# Designing an antibody Fv against antibiotic biosynthesis monooxygenase

This site on antibiotic biosynthesis monooxygenase, from an Actinomycetes bacterium, mixes three kinds of chemistry on a mostly helical surface. Glycines and alanines offer little to grip, phenylalanines and valines invite nonpolar cover, and polar side chains need hydrogen-bond partners to replace any water a binder displaces.

Target sequence: MTIVIRGTLPVRADKRDEAIAAFIAVSEGSESEAGCQVYRFSEDVREPNTFIITEHWDDEAALGGHFQTAHMAAFTSIVGDLLAGAPDVVKYQVSSFGPLHG

Starting Fv: VH: EVQLVQSGAEVKKPGSSVKVSCKASGYSSSGHPLSWVRQAPGQGLEWMGEILPIFRATYYAQKFQGRVTITADESTSTAYMELSSLRSEDTAVYYCARQDNETLSLAYWGQGTLVTVSS VL: NFMLTQPHSVSESPGKTVTISCTRSSGSIDSEDVQWYQQRPGSAPTTVIYRDDERPSGVPDRFSGSIDSSSNSASLTISGLKTEDEADYYCQSLDDDTGEIVFGGGTKLTVL

Backbone model:
């Protein structure tokens, strides 16, 4: 069952460039994981410095393995210092997905 | 210096639940996963699950899925493990253990909490 | 889903060398790093080897780790045995199919 993660990360304005570099680094590592379908940061057009992470994983085990990677550990060691507030991260267990018109 | 201090020993009846606490001191650890590991008398170590407190992300061993709940309260630097529907084979010492993100090992362990399940 | 199998007990005299094996039952030992933990009686475990063969600060260099791909196993070697090395030893790896942390069954080391 595909797992979808949606997270909202409010970044400190004075840490924006550092945060983007960290997001790129963890994304490159995460995209190399066998069970990673999507790993993408974007920025909220209405809330500058608020970033959205969208993740698609093959299953719970793939997500569990992701938590054990070196690139994730490196990211989580520093991300707290980059944030202006608490992240909001939710998980969806998806019974089916496909193209909107398919 | 990282110290993890766990709640005291408990005696429980079969079918009840237990909730063990693990308080971190001396170091912010919300970006470091915290695992719960148990050890039955005379037996080996058994991983139960983990939480990454900064994202409140949990992952449980399949064996305990549906019976274990791991939570964290960042305001008190305290994590909790609750195990429900207790059986006599759940008698064990329960440890919390923090990952060192440089080594990826479970480098910091609490003192352990003995949970005895008896009729 | 795999198991890590260790001998139940090993013993050796002070000053000698002992090797504790950790054999992976399915999949490759090379897939994920192996850690080793020492647990003295009445105490929580402590890390003695991480990433197959690296020592944390403060762990003596007489502790070493290795991987043997042909036997699908990891080994902890302790040279110059001291009575203080008497403990239980556990190997640990990640199950890359389930995302779960797996411990070996443990080995009781007796120093006679």
């Amino acid at each position: 069952m595909t797992i979808v993660i949606r997270g909202t990360l409010p970044v400190r304005a004075d840490k924006r460039d550092e945060a983007i570099a960290a997001f790129i680094a963890v994304s490159e590592g995460s995209e190399s994981e066998a069970g990673c379908q999507v790993y993408r940061f974007s920025e909220d057009v209405r809330e500058p410095n608020t970033f959205i992470i969208t993740e698609h994983w093959d299953d719970e085990a793939a997500l569990g393995g992701h938590f054990q990677t070196a690139h994730m550990a490196a990211f989580t060691s520093i991300v707290g210092d980059l944030l202006a507030g608490a992240p909001d991260v939710v998980k969806y267990q998806v019974s089916s997905f496909g193209p909107l018109h398919g | 210096e990282v110290q993890l201090v766990q709640s005291g020993a408990e005696v429980k009846k079969p079918g009840s639940s237990v909730k063990v606490s693990c308080k971190a001191s001396g170091y912010s650890s919300s970006g470091h996963p915290l695992s719960w590991v148990r050890q039955a008398p005379g037996q080996g170590l058994e991983w139960m699950g983990e939480i990454l407190p900064i994202f409140r992300a949990t992952y449980y061993a399949q064996k305990f899925q549906g019976r274990v709940t791991i939570t964290a309260d960042e305001s008190t630097s305290t994590a909790y493990m609750e195990l429900s529907s207790l059986r006599s084979e759940d008698t064990a010492v329960y440890y919390c253990a923090r990952q060192d993100n440089e080594t990826l090992s479970l480098a910091y362990w609490g003192q352990g909490t003995l949970v005895t399940v008896s009729s | 889903n795999f198991m890590l199998t260790q001998p139940h007990s090993v013993s050796e005299s002070p000053g000698k060398t002992v090797t504790i094996s950790c054999t992976r039952s399915s999949g490759s030992i090379d897939s994920e790093d192996v850690q080793w933990y020492q647990q003295r009686p009445g105490s929580a475990p402590t890390t003695v080897i991480y990433r197959d063969d690296e020592r944390p600060s403060g762990v003596p260099d007489r502790f070493s780790g290795s991987i043997d791909s042909s036997s699908n196993s990891a080994s902890l070697t302790i040279s110059g045995l001291k009575t203080e090395d008497e403990a239980d030893y556990y190997c640990q790896s990640l199950d890359d199919d389930t995302g779960e942390i797996v411990f070996g069954g443990g080995t009781k080391l007796t120093v006679l």

Every structure and binding effect described here is computed rather than measured. Numbering is sequential along each chain and follows no antibody scheme. Binder residues are marked heavy or light, and all others belong to the target. Each trial edits the parent, the best design so far.

Trial 1. The predicted effect of heavy G31Q is a large loss of binding. This CDR-H1 position keeps its backbone hydrogen bond to target T76, but the glutamine adds no contact, and heavy N101 loses its hydrogen bond to S77. Glycine may allow a loop shape or close approach that a side chain hinders.

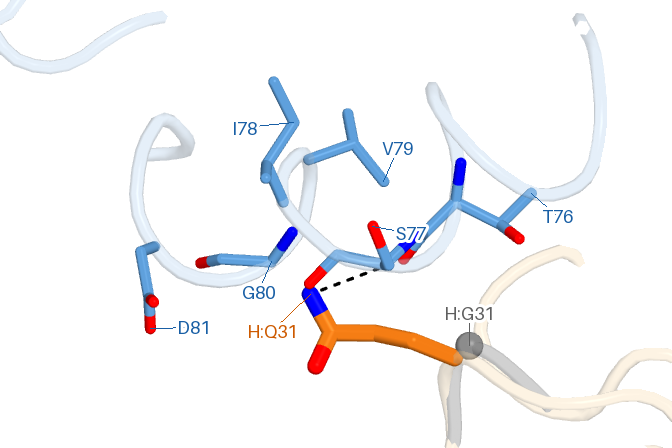
Heavy G31Q, with the old residue in gray, the new side chain in orange, and target residues including T76, S77 and G80 in blue. Each close-up shows one of several predicted models, with close polar atoms joined by dashes; the text goes by what most predictions agree on, which may be fewer bonds.

Trial 2. Introduce heavy G31H/R56L and predicted binding falls steeply. In the parent, heavy G31 bonds to target T76, and heavy R56 in CDR-H2 grazes P87. The variant cannot be placed reliably on the target, so its contacts are unknown and neither edit can be singled out.

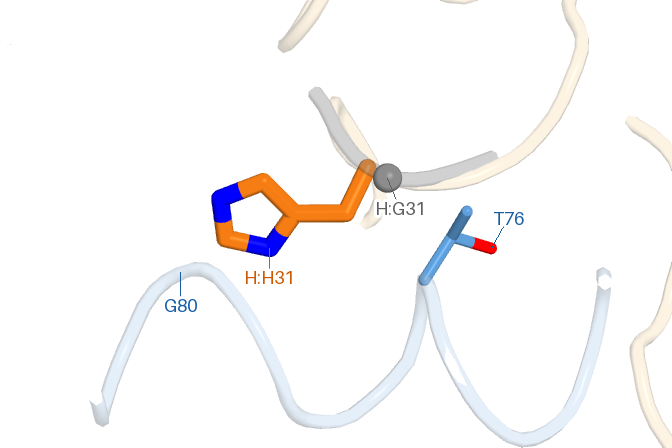
Heavy G31H beside target T76 and G80.

Trial 3. Think of heavy Q99Y/light T98M as a major downgrade to modelled binding. Heavy Q99 in CDR-H3 only brushes target Q68 and A73, as light T98 in CDR-L3 does A61. Larger side chains may crowd these spots, but the variant gives no trustworthy complex in which to check.

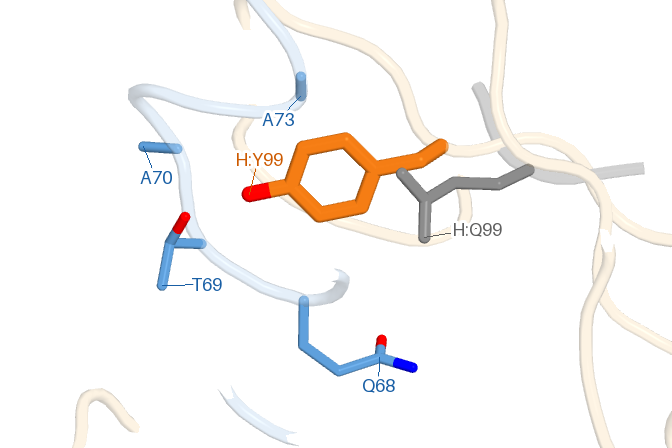
Heavy Q99Y with target Q68, T69, A70 and A73.

Trial 4. For heavy F55I/light T98W, the computed verdict is strongly detrimental. Heavy F55 in CDR-H2 covers the nonpolar patch of target F75, P87 and V89, whereas isoleucine reaches only the last two. The light-chain tryptophan, like threonine, merely skims A61. Either the lost ring or the added bulk could be responsible.

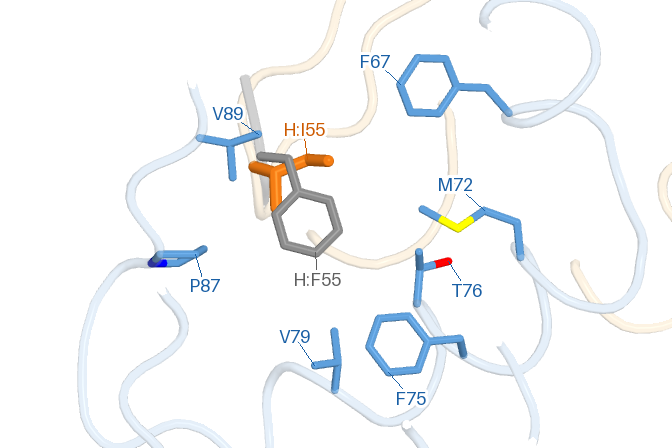
Heavy F55I among target residues including F75, P87 and V89.

Trial 5. The change is heavy L52Y/light L94I, and it is predicted to destabilize binding greatly. The parent's leucines rest against target T76 and Q68, respectively. The variant has no dependable bound arrangement. Tyrosine is the larger chemical departure, but this trial cannot separate the edits.

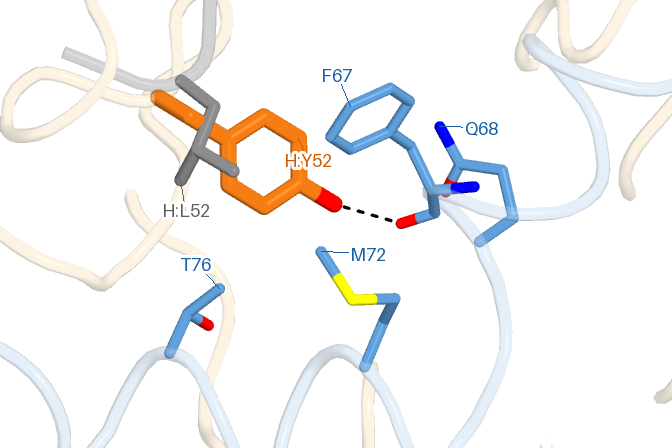
Heavy L52Y with target F67, Q68, M72 and T76.

Trial 6. With heavy G31S, predicted target engagement is sharply reduced. Serine keeps the backbone hydrogen bond to target T76, adds one to that residue's backbone and packs against it. Yet heavy N101 again loses its bond to S77. Even a small side chain seems to disturb the fit, despite the extra local contacts.

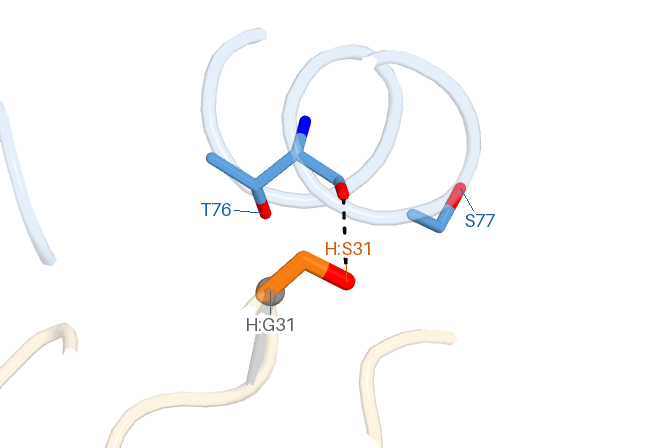
Heavy G31S beside target T76 and S77.

Trial 7. Introduce light I101K and predicted binding improves. Isoleucine at this CDR-L3 position hardly reaches target Q68, while lysine hydrogen-bonds to it. A long, flexible side chain ending in a donor plausibly suits the glutamine's amide oxygen better than a hydrocarbon does. This variant replaces the starting design as the parent.

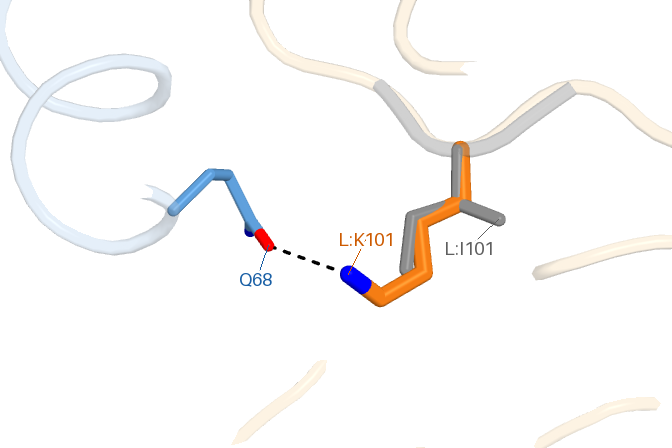
Light I101K with target Q68.

Trial 8. Think of light L94I as an upgrade to predicted binding. Both isomers pack against target Q68 from CDR-L3, and heavy Y59 loses its contact with E60, so the contacts do not explain the gain. The edit is carried forward. It also points to heavy L52Y as the likelier problem in trial 5, although the parent differs.

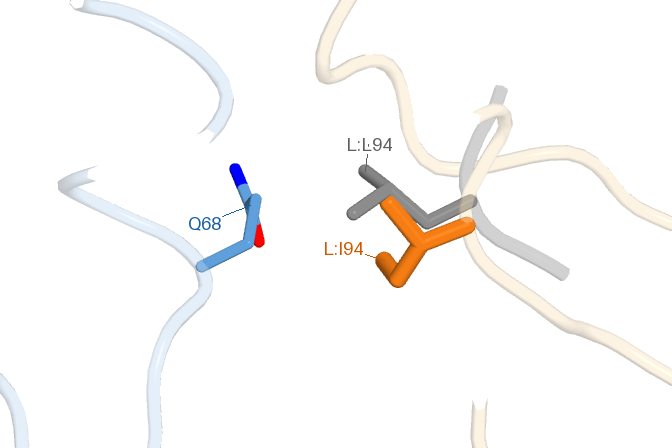
Light L94I with target Q68.

Trial 9. The computed verdict on light G99S is inconsequential. Glycine in CDR-L3 bonds through its backbone to target Q68. Serine instead bonds to the backbones of A61 and G65 and lies against G64. The exchange appears roughly even, and the parent keeps glycine.

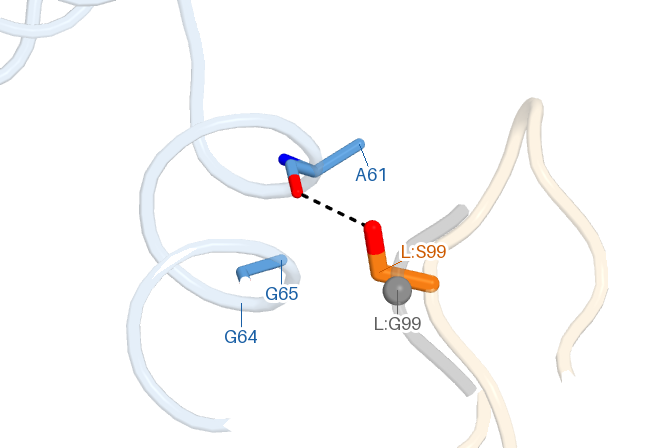
Light G99S alongside target A61, G64 and G65.

Trial 10. The change is heavy L52G, and the prediction is much weaker binding. In the current parent, this CDR-H2 leucine contacts target F67 and T76. Without it, no reliable complex emerges. Glycine removes the nonpolar side chain and loosens the backbone, and either effect could matter.

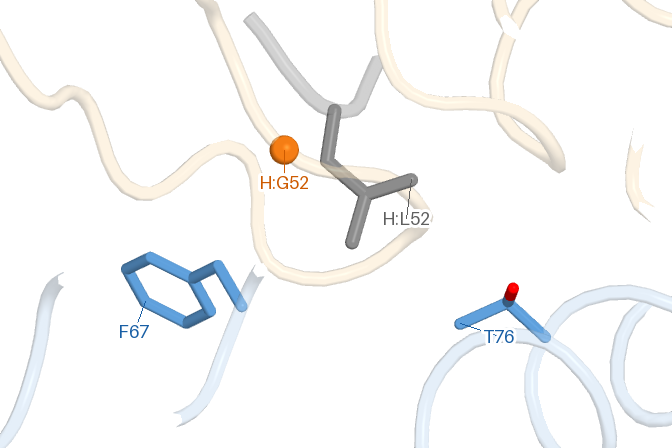
Heavy L52G with target F67 and T76.

Trial 11. Heavy Y59H leaves modelled target engagement comparable to the parent's. Both rings lie against target G64 from CDR-H2. Glycine leaves the helix backbone exposed, and either flat side chain apparently covers it adequately. Tyrosine stays.

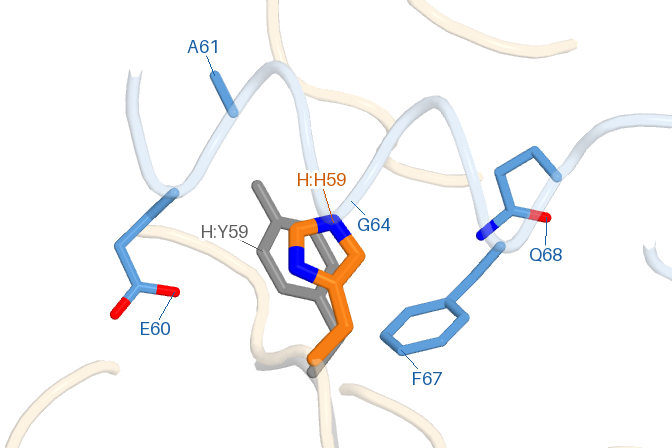
Heavy Y59H near target residues including E60, G64 and F67.

Trial 12. Introduce heavy P33L/Q99I and the result is better predicted binding. Heavy P33 in CDR-H1 has no consistent target contact, but leucine reaches target Q68. Heavy I99 gives up glutamine's faint contact with A73. Elsewhere, heavy E50 loses its hydrogen bond to Q68, heavy L52 leaves T76, and heavy I54 leaves V79. New packing around Q68 may outweigh these losses, though neither edit is tested alone. Both enter the parent.

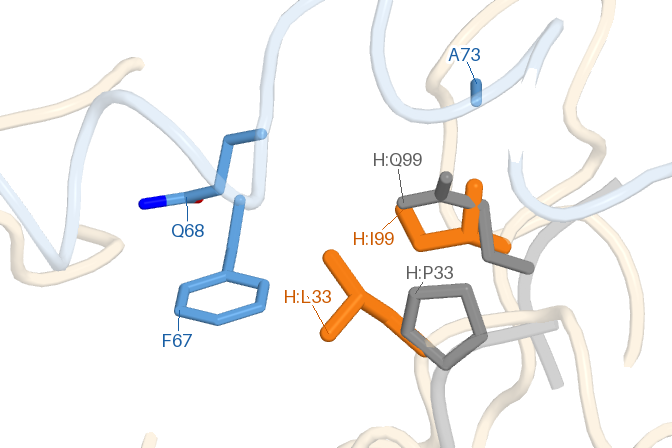
Heavy P33L/Q99I with target F67, Q68 and A73.

Trial 13. Think of heavy R56E as neutral for predicted binding. Neither side chain holds a contact with the target, which probably explains why reversing the charge at this CDR-H2 position matters so little. The parent retains arginine.

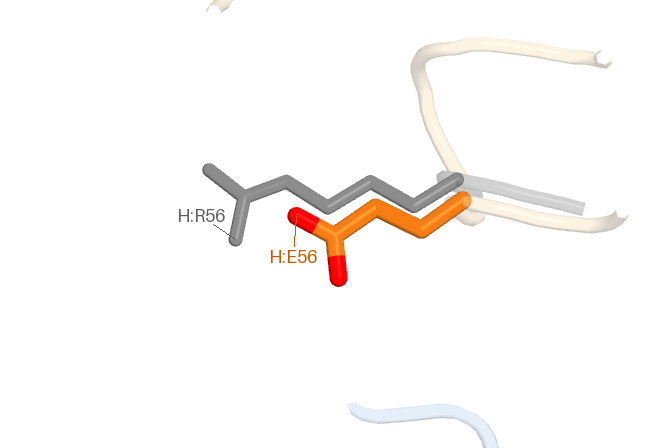
Heavy R56E, with no target residue near enough to draw.

Trial 14. For heavy G31H, the computed verdict is detrimental. The backbone hydrogen bond to target T76 survives, so the contacts alone do not account for the decline. Glutamine, serine and histidine all trail glycine as single edits, suggesting that the loop needs its compactness or backbone freedom.

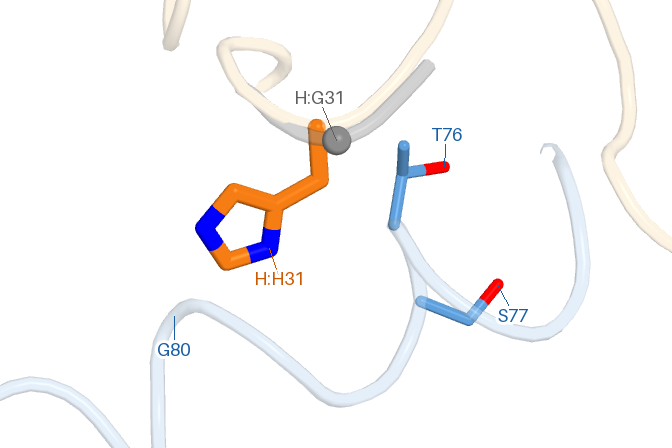
Heavy G31H with target T76, S77 and G80.

Trial 15. The change is heavy S29F, and it is predicted to destabilize binding. Neither residue steadily touches the target, but heavy L33 loses target Q68 while heavy L52 regains T76. The bulky ring may act indirectly by reshaping CDR-H1, which also carries heavy L33.

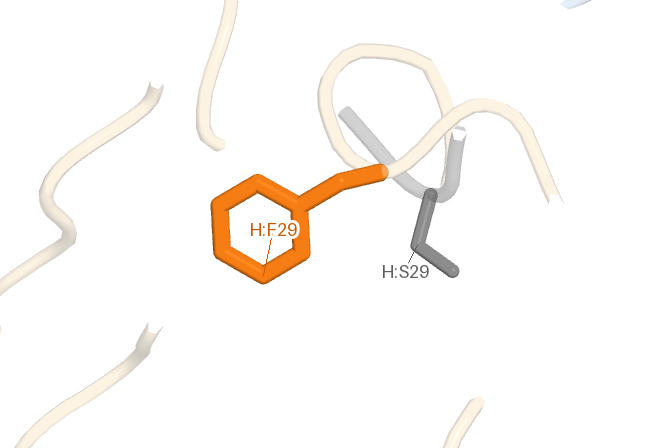
Heavy S29F, with no target residue within drawing range.

Trial 16. Light I94Q reduces predicted target engagement relative to the parent. Glutamine still packs against target Q68, and heavy E50 recovers its hydrogen bond to that residue. No lost contact explains the result, but the position may prefer a compact hydrocarbon to an amide that is costly to take out of water.

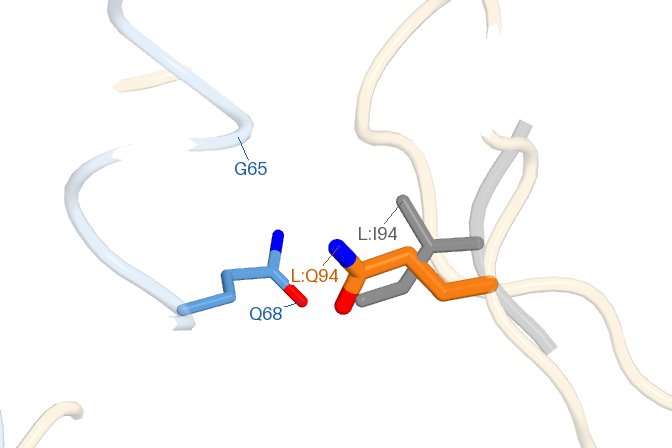
Light I94Q beside target G65 and Q68.

Trial 17. Introduce light K101L and modelled binding declines. Leucine cannot make lysine's hydrogen bond and only grazes target Q68. Heavy L33 and light G99 also lose hold of Q68, although heavy E50 bonds to it again. Together with trial 7, this suggests that the position needs a donor and may help organize the neighboring contacts.

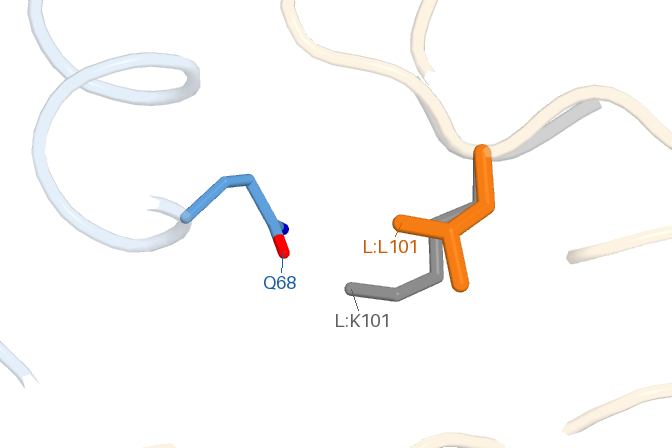
Light K101L with target Q68.

Trial 18. Think of heavy A57R/L104T as a severe downgrade to predicted binding. The heavy-chain positions still touch target F67 from CDR-H2 and A70 from CDR-H3, respectively. Heavy L33 and light G99 lose Q68 while heavy E50 regains it, and heavy N101 trades its hydrogen bond to S77 for simple packing. Both edits put polar side chains against nonpolar partners, a plausible cost that cannot be divided between them.

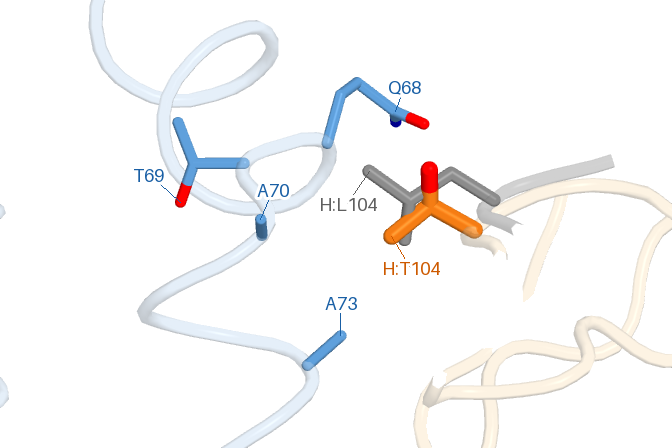
Heavy L104T with target Q68, T69, A70 and A73.

The best design overall comes from trial 12 and carries heavy P33L/Q99I and light L94I/I101K. It is predicted to bind far better than the starting Fv, and its interface is modelled with confidence.

Final Fv: VH: EVQLVQSGAEVKKPGSSVKVSCKASGYSSSGHLLSWVRQAPGQGLEWMGEILPIFRATYYAQKFQGRVTITADESTSTAYMELSSLRSEDTAVYYCARIDNETLSLAYWGQGTLVTVSS VL: NFMLTQPHSVSESPGKTVTISCTRSSGSIDSEDVQWYQQRPGSAPTTVIYRDDERPSGVPDRFSGSIDSSSNSASLTISGLKTEDEADYYCQSIDDDTGEKVFGGGTKLTVL

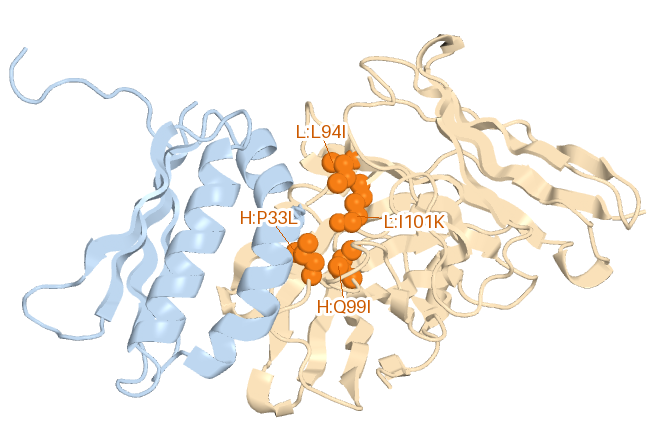
The whole final complex, with the target in pale blue, the binder in pale orange and the side chains that differ from the start as orange spheres.

The predictions favor surrounding target Q68 with both hydrogen bonds and nonpolar packing. Light K101 and the backbone of light G99 supply the bonds, while light I94 and heavy L33 supply the packing, with heavy L33 tested only alongside heavy I99. The bond from heavy E50 appears dispensable, since it is absent from the best design and returns in several poorer ones.

On the nonpolar surfaces, the favored design keeps hydrophobic partners: heavy L52 and A57 against target F67, heavy F55 against P87 and V89, and heavy L104 against A70. Tyrosine or histidine at heavy 59 covers G64. Along the neighboring helix, heavy G31 bonds through its backbone to T76, and the amide-bearing heavy N101 bonds to S77 and the backbone of A73.

The predictions argue against adding a side chain at heavy 31, removing the one at heavy 52, or placing a bulky ring at heavy 29, an amide at light 94 or a hydrocarbon at light 101. Paired edits also cast doubt on tyrosine at heavy 52 and polar residues at heavy 57 and 104.